The surface covered by this nanobody lay on the toxin component of a RelE/ParE family toxin-antitoxin system from Arcobacteraceae. It was largely helical, with aliphatic and aromatic side chains interspersed with charged ones, and it extended onto neighbouring loops. Every structure and binding outcome described here came from prediction, and nothing was measured.

Target sequence: MIITLHAAKRFLERVIGKTEFTNKDLELANAYLTKVLKNVVPTSVAKSFALPGFENQFYVVHKHNAIITIIPKRD

Starting nanobody: QVQLQESGGGLVQPGGSLRLSCAASGTIISYTVLGWYRQAPGKERELVASILMGDYTSYAESVEGRFTISRDNVKNTLYLQMNSLKPEDTAMYYCRDFGRNSWGQGTQVTVSS

Computed backbone of the complex, before any changes:
């Protein structure tokens, strides 16, 4: 599973709430997302799944083996 | 229900140190992302430090090298060690459980000569 730069940025912006972040922050976000998503097997049918640890707040959007972005849950 | 209670704030001189605690109940802190925020009078609440699962830590640039976030999973408590305090660190400090989007009530830190 490949974490895109855009997905790492969205994690920091939306989940953590950082308005400014460094390359170090992006590397840490990438490492974190890689770790928590390593056991998730996305299906070719579903485009999104709940972000582990944030199941009531955020979805992860993917395309093939790439995590594209993170979006807020809508009820 | 998630409950977060901050403590350890107070009045301290510039260059001094304080250790803030955030006691958590209704959540297991080892399974979530936690952070400290602060709000100075007339300013918006800002993220100071966060700790992700697996001890990944991140800091606001203004506090890096001076503040250390940590957790004690046995006591279910989040900490913020604040060293080399400056007057601009004066604020109400809050802990947050990002997974539950839950906030504590805050503890005041005042850095003044």
């Amino acid at each position: 599973m490949i974490i895109t730069l855009h997905a790492a940025k969205r994690f920091l912006e939306r989940v953590i709430g950082k308005t400014e972040f460094t390359n170090k922050d992006l590397e840490l976000a990438n490492a974190y997302l890689t770790k928590v998503l390593k056991n998730v097997v996305p299906t070719s049918v579903a485009k999104s799944f709940a972000l582990p640890g944030f199941e009531n707040q955020f979805y992860v959007v993917h395309k093939h083996n790439a995590i594209i972005t993170i979006i807020p849950k809508r009820d | 229900q998630v409950q977060l209670q901050e403590s350890g704030g107070g009045l301290v001189q510039p260059g001094g140190s304080l250790r803030l605690s955030c006691a958590a109940s209704g959540t297991i802190i080892s399974y979530t992302v936690l952070g400290w925020y602060r709000q100075a009078p007339g300013k918006e609440r800002e993220l100071v430090a966060s700790i992700l699962m697996g001890d990944y830590t991140s800091y606001a640039e203004s506090v890096e090298g001076r503040f250390t976030i940590s957790r004690d999973n046995v006591k279910n408590t989040l900490y913020l060690q604040m060293n080399s305090l400056k007057p601009e660190d004066t604020a109400m400090y809050y802990c947050r459980d990002f997974g539950r989007n839950s906030w504590g009530q805050g503890t005041q830190v005042t850095v003044s000569s």

Residues are numbered sequentially along each chain, not by an antibody scheme. Each mutant was made from, and compared with, the best design up to that point, called the template.

## Mutant 1: G99N

With G99N, in the binder's CDR3, the modelled interaction got stronger. Glycine had offered only a backbone hydrogen bond to the target's Gln57. Asparagine kept that bond, added one to the backbone of target Gly53 and rested against target Phe54. A short amide side chain is well suited to pairing with exposed main chain in a loop, which probably accounted for the gain. This mutant became the template.

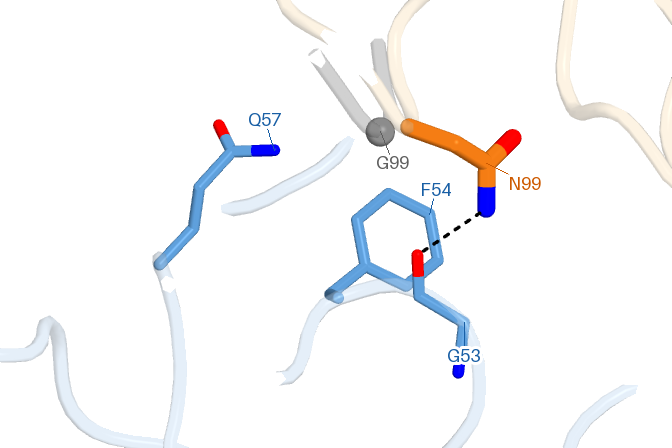
G99N, with the old side chain in gray, the new one in orange, and target residues Gly53, Phe54 and Gln57 in blue. Here and below, any dashes link polar atoms that lie close in one sampled model; the text follows the consensus of the predictions, so the two can differ.

## Mutant 2: F98R

The replacement F98R, next door in CDR3, came out behind in the prediction. Phenylalanine had lain against the target's Ile16 and Phe54, with its backbone bonded to Gln57. Arginine lost Ile16 but kept the other contacts, touched target Val15 and Phe58, and hydrogen-bonded to Gln57 and the backbone of target Arg14 and Val15. Binder Leu52 also picked up Ile16. The added contacts may not have repaid the cost of putting a charge where a ring had covered nonpolar surface. Phe98 stayed.

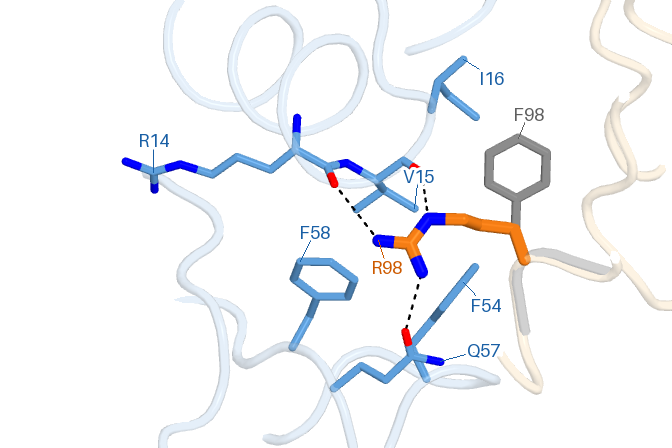
F98R among target residues Arg14, Val15, Ile16, Phe54, Gln57 and Phe58.

## Mutant 3: Y56S

In CDR2, Y56S made the nanobody far less likely to bind, by the model. The tyrosine had spread across Leu28, Ala31 and Tyr32 on a target helix, and with serine the binder could not be placed reliably. Serine was presumably too small to cover that patch, and nothing in this template made up for it. The replacement was dropped.

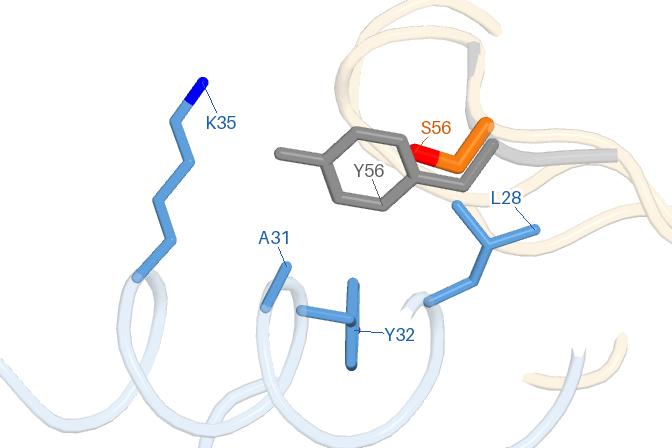
Y56S beside target residues Leu28, Ala31, Tyr32 and Lys35.

## Mutant 4: N99V

N99V, in CDR3, fell far behind the template in the prediction. No trustworthy complex emerged, so there were no new contacts to inspect. Valine has no polar group with which to reproduce the asparagine's bond to the backbone of target Gly53, and its branching close to the main chain may also have strained the loop. Asn99 was retained.

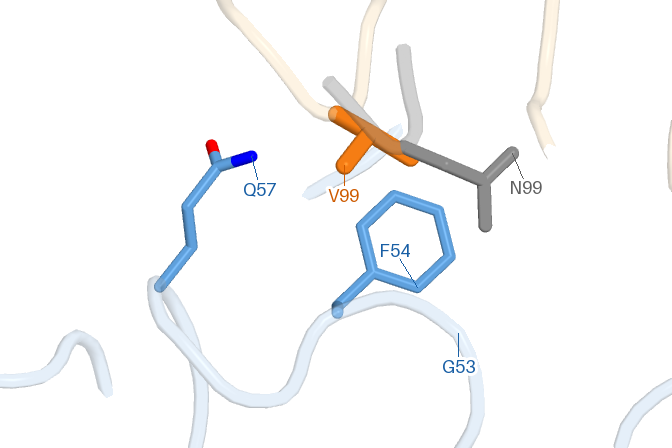
N99V near target residues Gly53, Phe54 and Gln57.

## Mutant 5: S58W

The modelled interaction got weaker with S58W in CDR2. Serine had hydrogen-bonded to the target's Lys18 and Asp25, whereas the tryptophan mutant had no well-defined position on the toxin. A bulky indole was probably a poor substitute for a small hydroxyl serving these charged partners. The template kept Ser58.

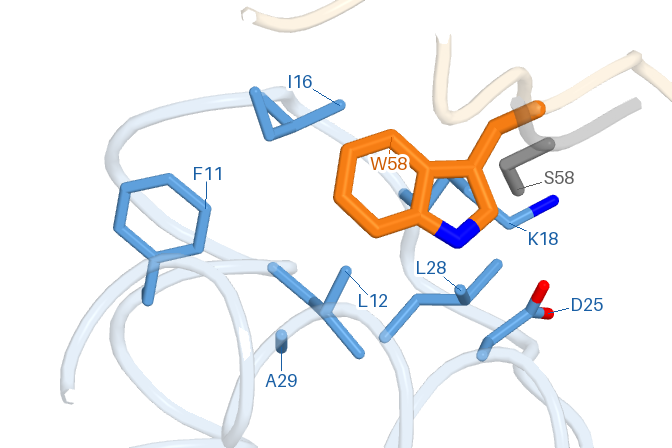
S58W with surrounding target residues, including Ile16, Lys18, Asp25 and Leu28.

## Mutant 6: N99T

The CDR3 mutant N99T was, by the model, much less likely to bind. Its docking was uncertain, so the asparagine's contacts with target Gly53, Phe54 and Gln57 had no clear counterpart. Threonine can form hydrogen bonds, which suggested that polarity alone was not enough here. It is shorter than asparagine and branched like valine, so either reach or backbone preference could have been the trouble. It was not carried forward.

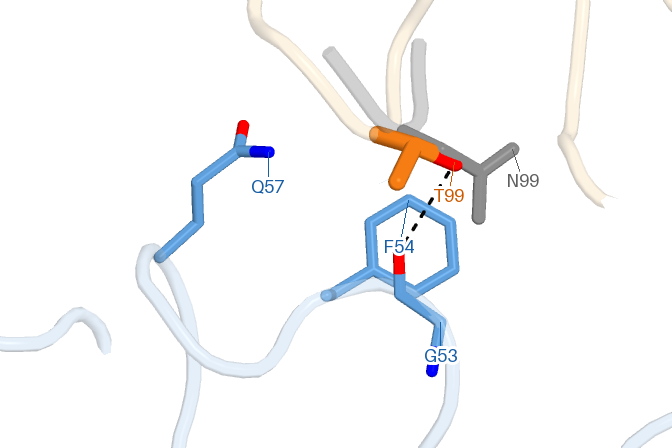
N99T facing target residues Gly53, Phe54 and Gln57.

## Mutant 7: N99P

Proline at the same position, N99P, greatly weakened the modelled interaction. Again no dependable arrangement was found. Proline lacks the amide that reached target Gly53, and it restricts the main chain. Glycine and asparagine both readily adopt backbone angles that valine, threonine and proline resist, so loop shape offered a plausible explanation for the whole series. The template was unchanged.

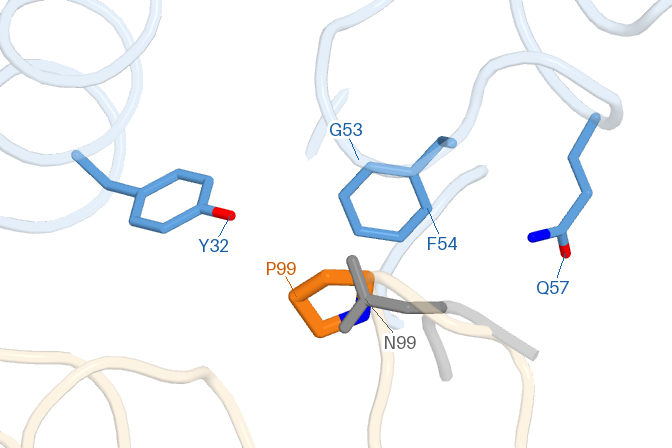
N99P with target residues Tyr32, Gly53, Phe54 and Gln57.

## Mutant 8: Y59T

Y59T, at the end of CDR2, came out far ahead in the prediction. The tyrosine's backbone had hydrogen-bonded to target Lys18, which threonine only grazed. Elsewhere, binder Asn99 settled against target Gly53, while binder Leu47 lost contact with target Ile16. These small shifts did not explain so large a gain. Thr59 joined Asn99 in the template.

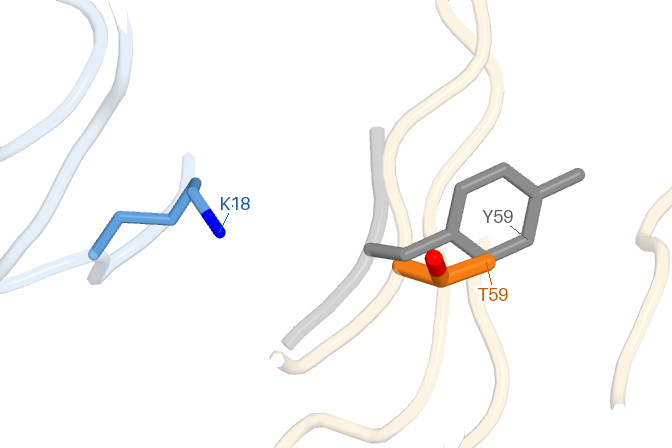
Y59T next to target residue Lys18.

## Mutant 9: Y56S and T57L

Together, the CDR2 replacements Y56S and T57L strengthened the modelled interaction. Tyr56 had covered the target's Leu28, Ala31 and Tyr32 and bonded to its Lys35, while serine merely brushed Leu28. Position 57 went the other way. Threonine had scarcely reached Leu28, but leucine nestled among target Leu12, Ile16, Lys18, Asp25 and Leu28. The binder's Leu52 and Asp55 also closed onto Leu28, and its Ser58 gained a backbone hydrogen bond to Lys18.

Since Y56S alone had done badly in an earlier template, it seemed that leucine supplied a hydrophobic anchor in place of the lost ring. T57L was never tried alone, however, so the gain belonged to the pair. Both were carried forward.

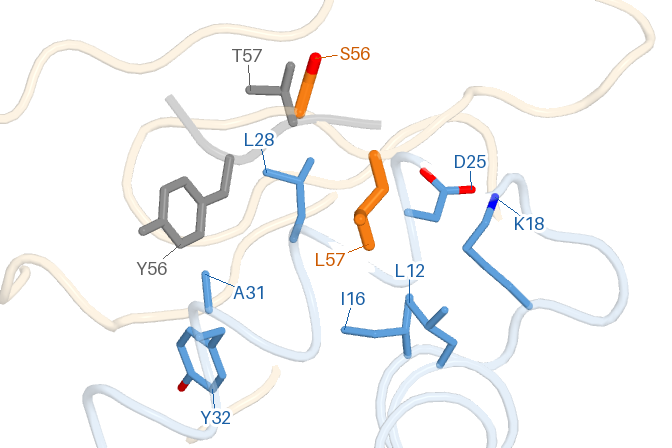
T57L and Y56S against target residues Leu12, Ile16, Lys18, Asp25, Leu28, Ala31 and Tyr32.

## Mutant 10: L57Q and R96N

Combining L57Q in CDR2 with R96N in CDR3 left the nanobody far less likely to bind, by the model. The complex could not be defined with confidence. Glutamine would have brought a polar amide to the target's Leu12, Ile16 and Leu28, an unpromising exchange for leucine. Binder Arg96 had only skimmed target Gln57, but its loss could also have mattered, and the effects could not be separated. Neither replacement was kept.

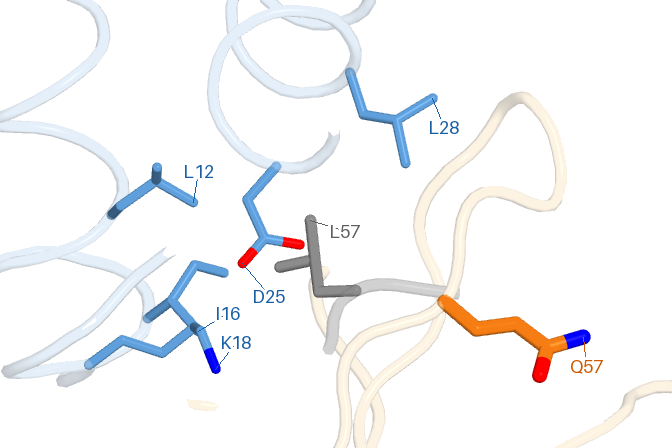
L57Q, laid onto the earlier design's pose, with target residues Leu12, Ile16, Lys18, Asp25 and Leu28.

## Mutant 11: R96A

On its own, R96A made the modelled interaction much weaker. The mutant had no convincing placement, and the arginine's glancing contact with target Gln57 did not account for that. Arg96 may have supported the shape of CDR3 or contributed through its charge. The result also cautioned against blaming the previous mutant entirely on its glutamine. Arginine stayed in the template.

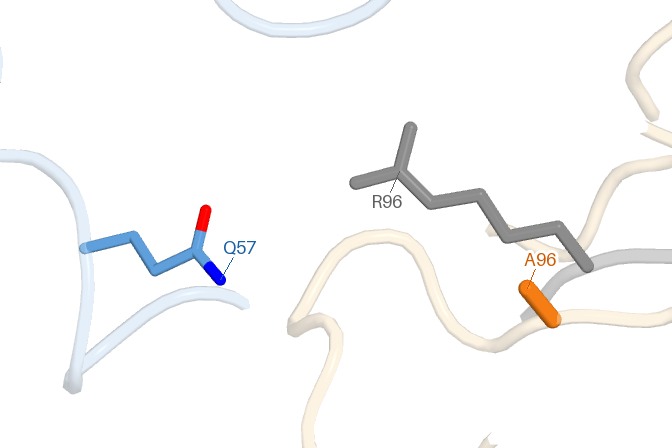
R96A near target residue Gln57.

## Mutant 12: S58I

The prediction put S58I, in CDR2, behind the template. Serine had bonded to target Lys18 and Asp25 through both side chain and backbone, and isoleucine traded all of this for packing against target Ile16. In the binder's framework, Tyr37 gained a bond to the Ile16 backbone, and Leu47 met target Ile16 and Gly17. Meanwhile binder Tyr31 lost its backbone bond to target Tyr32, and binder Leu52 came away from target Phe11 and Leu28. The nanobody appeared to have shifted toward framework contacts that did not make up for those lost. Ser58 was kept.

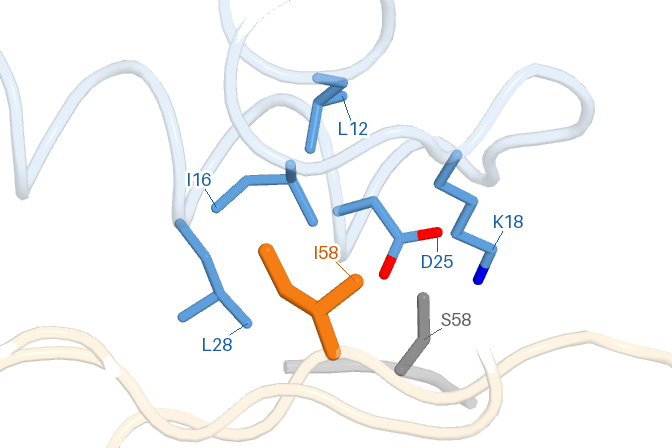
S58I, with the old binder laid onto the new pose, beside target residues Leu12, Ile16, Lys18, Asp25 and Leu28.

## Mutant 13: V33M and N101L

The mutant carrying V33M in CDR1 and N101L in CDR3 came out far behind in the prediction. Val33 had sat against the target's Tyr32 and Phe54, and Asn101 had made only marginal contact with target Gln57. After the replacements, no reliable binding geometry remained. Methionine might have crowded the aromatic rings, or leucine might have disturbed CDR3, but neither was tested alone. Both were discarded.

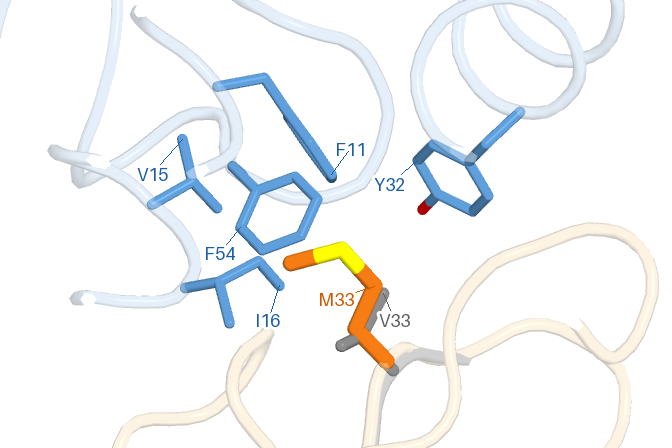
V33M, laid onto the earlier design's pose, among target residues Phe11, Val15, Ile16, Tyr32 and Phe54.

## Mutant 14: R96G and N101R

With R96G and N101R, both in CDR3, binding became much less likely, by the model. Both original residues had lain at the fringe of target Gln57, and the mutant's position on the toxin was unresolved. The outcome was consistent with R96A, and an arginine further along the loop did not rescue it. Added flexibility from glycine, or the new arginine itself, could also have done harm. The template stood.

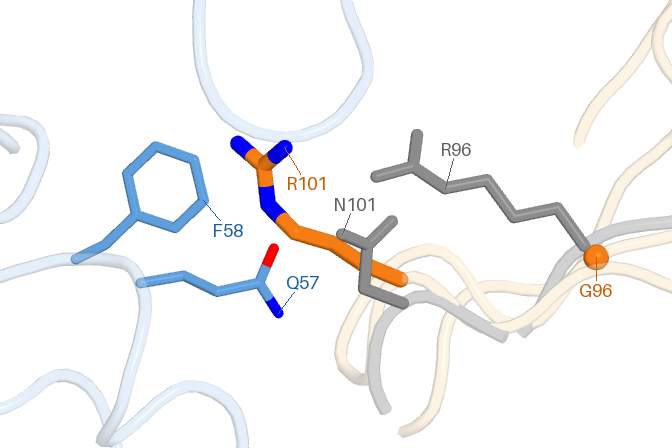
N101R and R96G, laid onto the earlier design's pose, near target residues Gln57 and Phe58.

## Mutant 15: T59Y

Restoring the CDR2 tyrosine with T59Y left the modelled interaction about the same. Threonine had just reached target Lys18, and tyrosine made no consistent contact with the toxin. The large earlier benefit of threonine therefore seemed to depend on context, perhaps fading once binder positions 56 and 57 had changed. Thr59 remained.

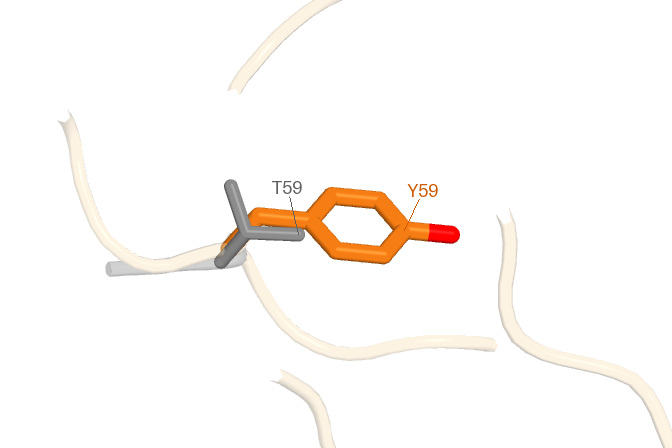
T59Y, with no target residue close enough to be drawn.

## Mutant 16: V33I

V33I, in CDR1, came out roughly level with the template in the prediction. Isoleucine kept valine's contacts with target Tyr32 and Phe54 and extended to target Phe11 and Ile16, while binder Phe98 gained contact with Phe54. There was apparently room for a slightly larger branched side chain, though the extra packing brought no clear advantage. Val33 was retained.

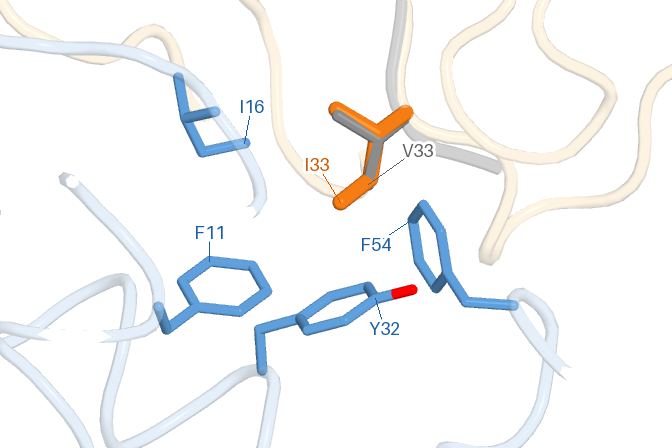
V33I among target residues Phe11, Ile16, Tyr32 and Phe54.

## Mutant 17: S58Y

The modelled interaction got far weaker with S58Y in CDR2. In place of serine's hydrogen bonds to target Lys18 and Asp25, there was no interface that could be trusted. Tyrosine also carries a hydroxyl, but at the far end of a ring, where it probably could not serve the same partners. As with tryptophan and isoleucine, the side chain seemed too large for the site, and it was not adopted.

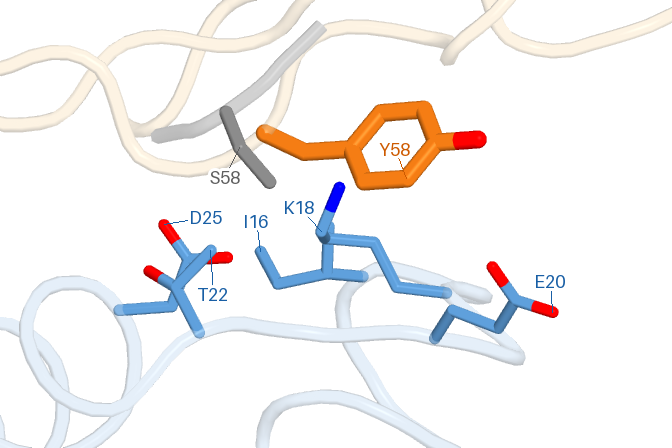
S58Y, laid onto the earlier design's pose, with target residues Ile16, Lys18, Glu20, Thr22 and Asp25.

## The resulting design

The best design overall was mutant 9, which carried Y56S, T57L, Y59T and G99N. By the model, it was far more likely to bind than the starting nanobody, and its interface was predicted with confidence.

Final sequence: QVQLQESGGGLVQPGGSLRLSCAASGTIISYTVLGWYRQAPGKERELVASILMGDSLSTAESVEGRFTISRDNVKNTLYLQMNSLKPEDTAMYYCRDFNRNSWGQGTQVTVSS

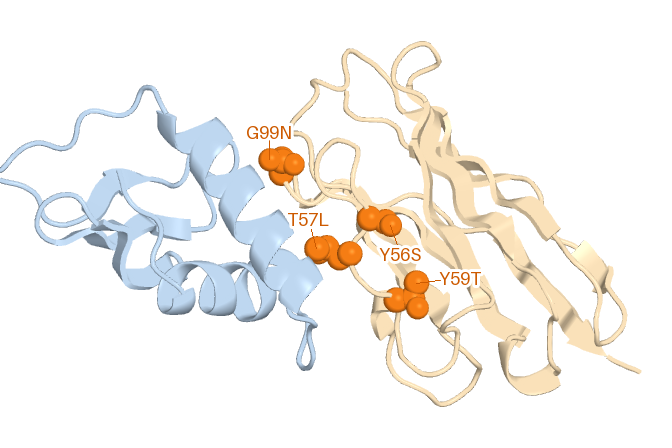
The whole final complex, with the target in pale blue, the binder in pale orange and the side chains that differ from the start as orange spheres.

## What this target wanted from a binder

The predictions favored hydrophobic cover for the target's helices. Binder Leu57 lay among target Leu12, Ile16 and Leu28, while binder Tyr31, Val33, Leu52 and Met53 gathered around target Tyr32. Valine and isoleucine served about equally at position 33. Serine at 56 did well only in the design that also gained Leu57, and in that setting threonine or tyrosine at 59 made little difference.

For the polar contacts, the predictions favored short hydrogen-bonding side chains: serine at binder position 58 for target Lys18 and Asp25, and asparagine at 99 for the target loop at Gly53 and Phe54. They also preferred phenylalanine at 98, against target Ile16, and arginine at 96, despite its slight direct contact.

The replacements to avoid, by the same predictions, were bulky residues at 58, valine, threonine or proline at 99, arginine at 98, and removal of Arg96. Extra contacts alone did not ensure a stronger modelled interaction, and matching each side chain's size and polarity to its part of the toxin appeared to matter more.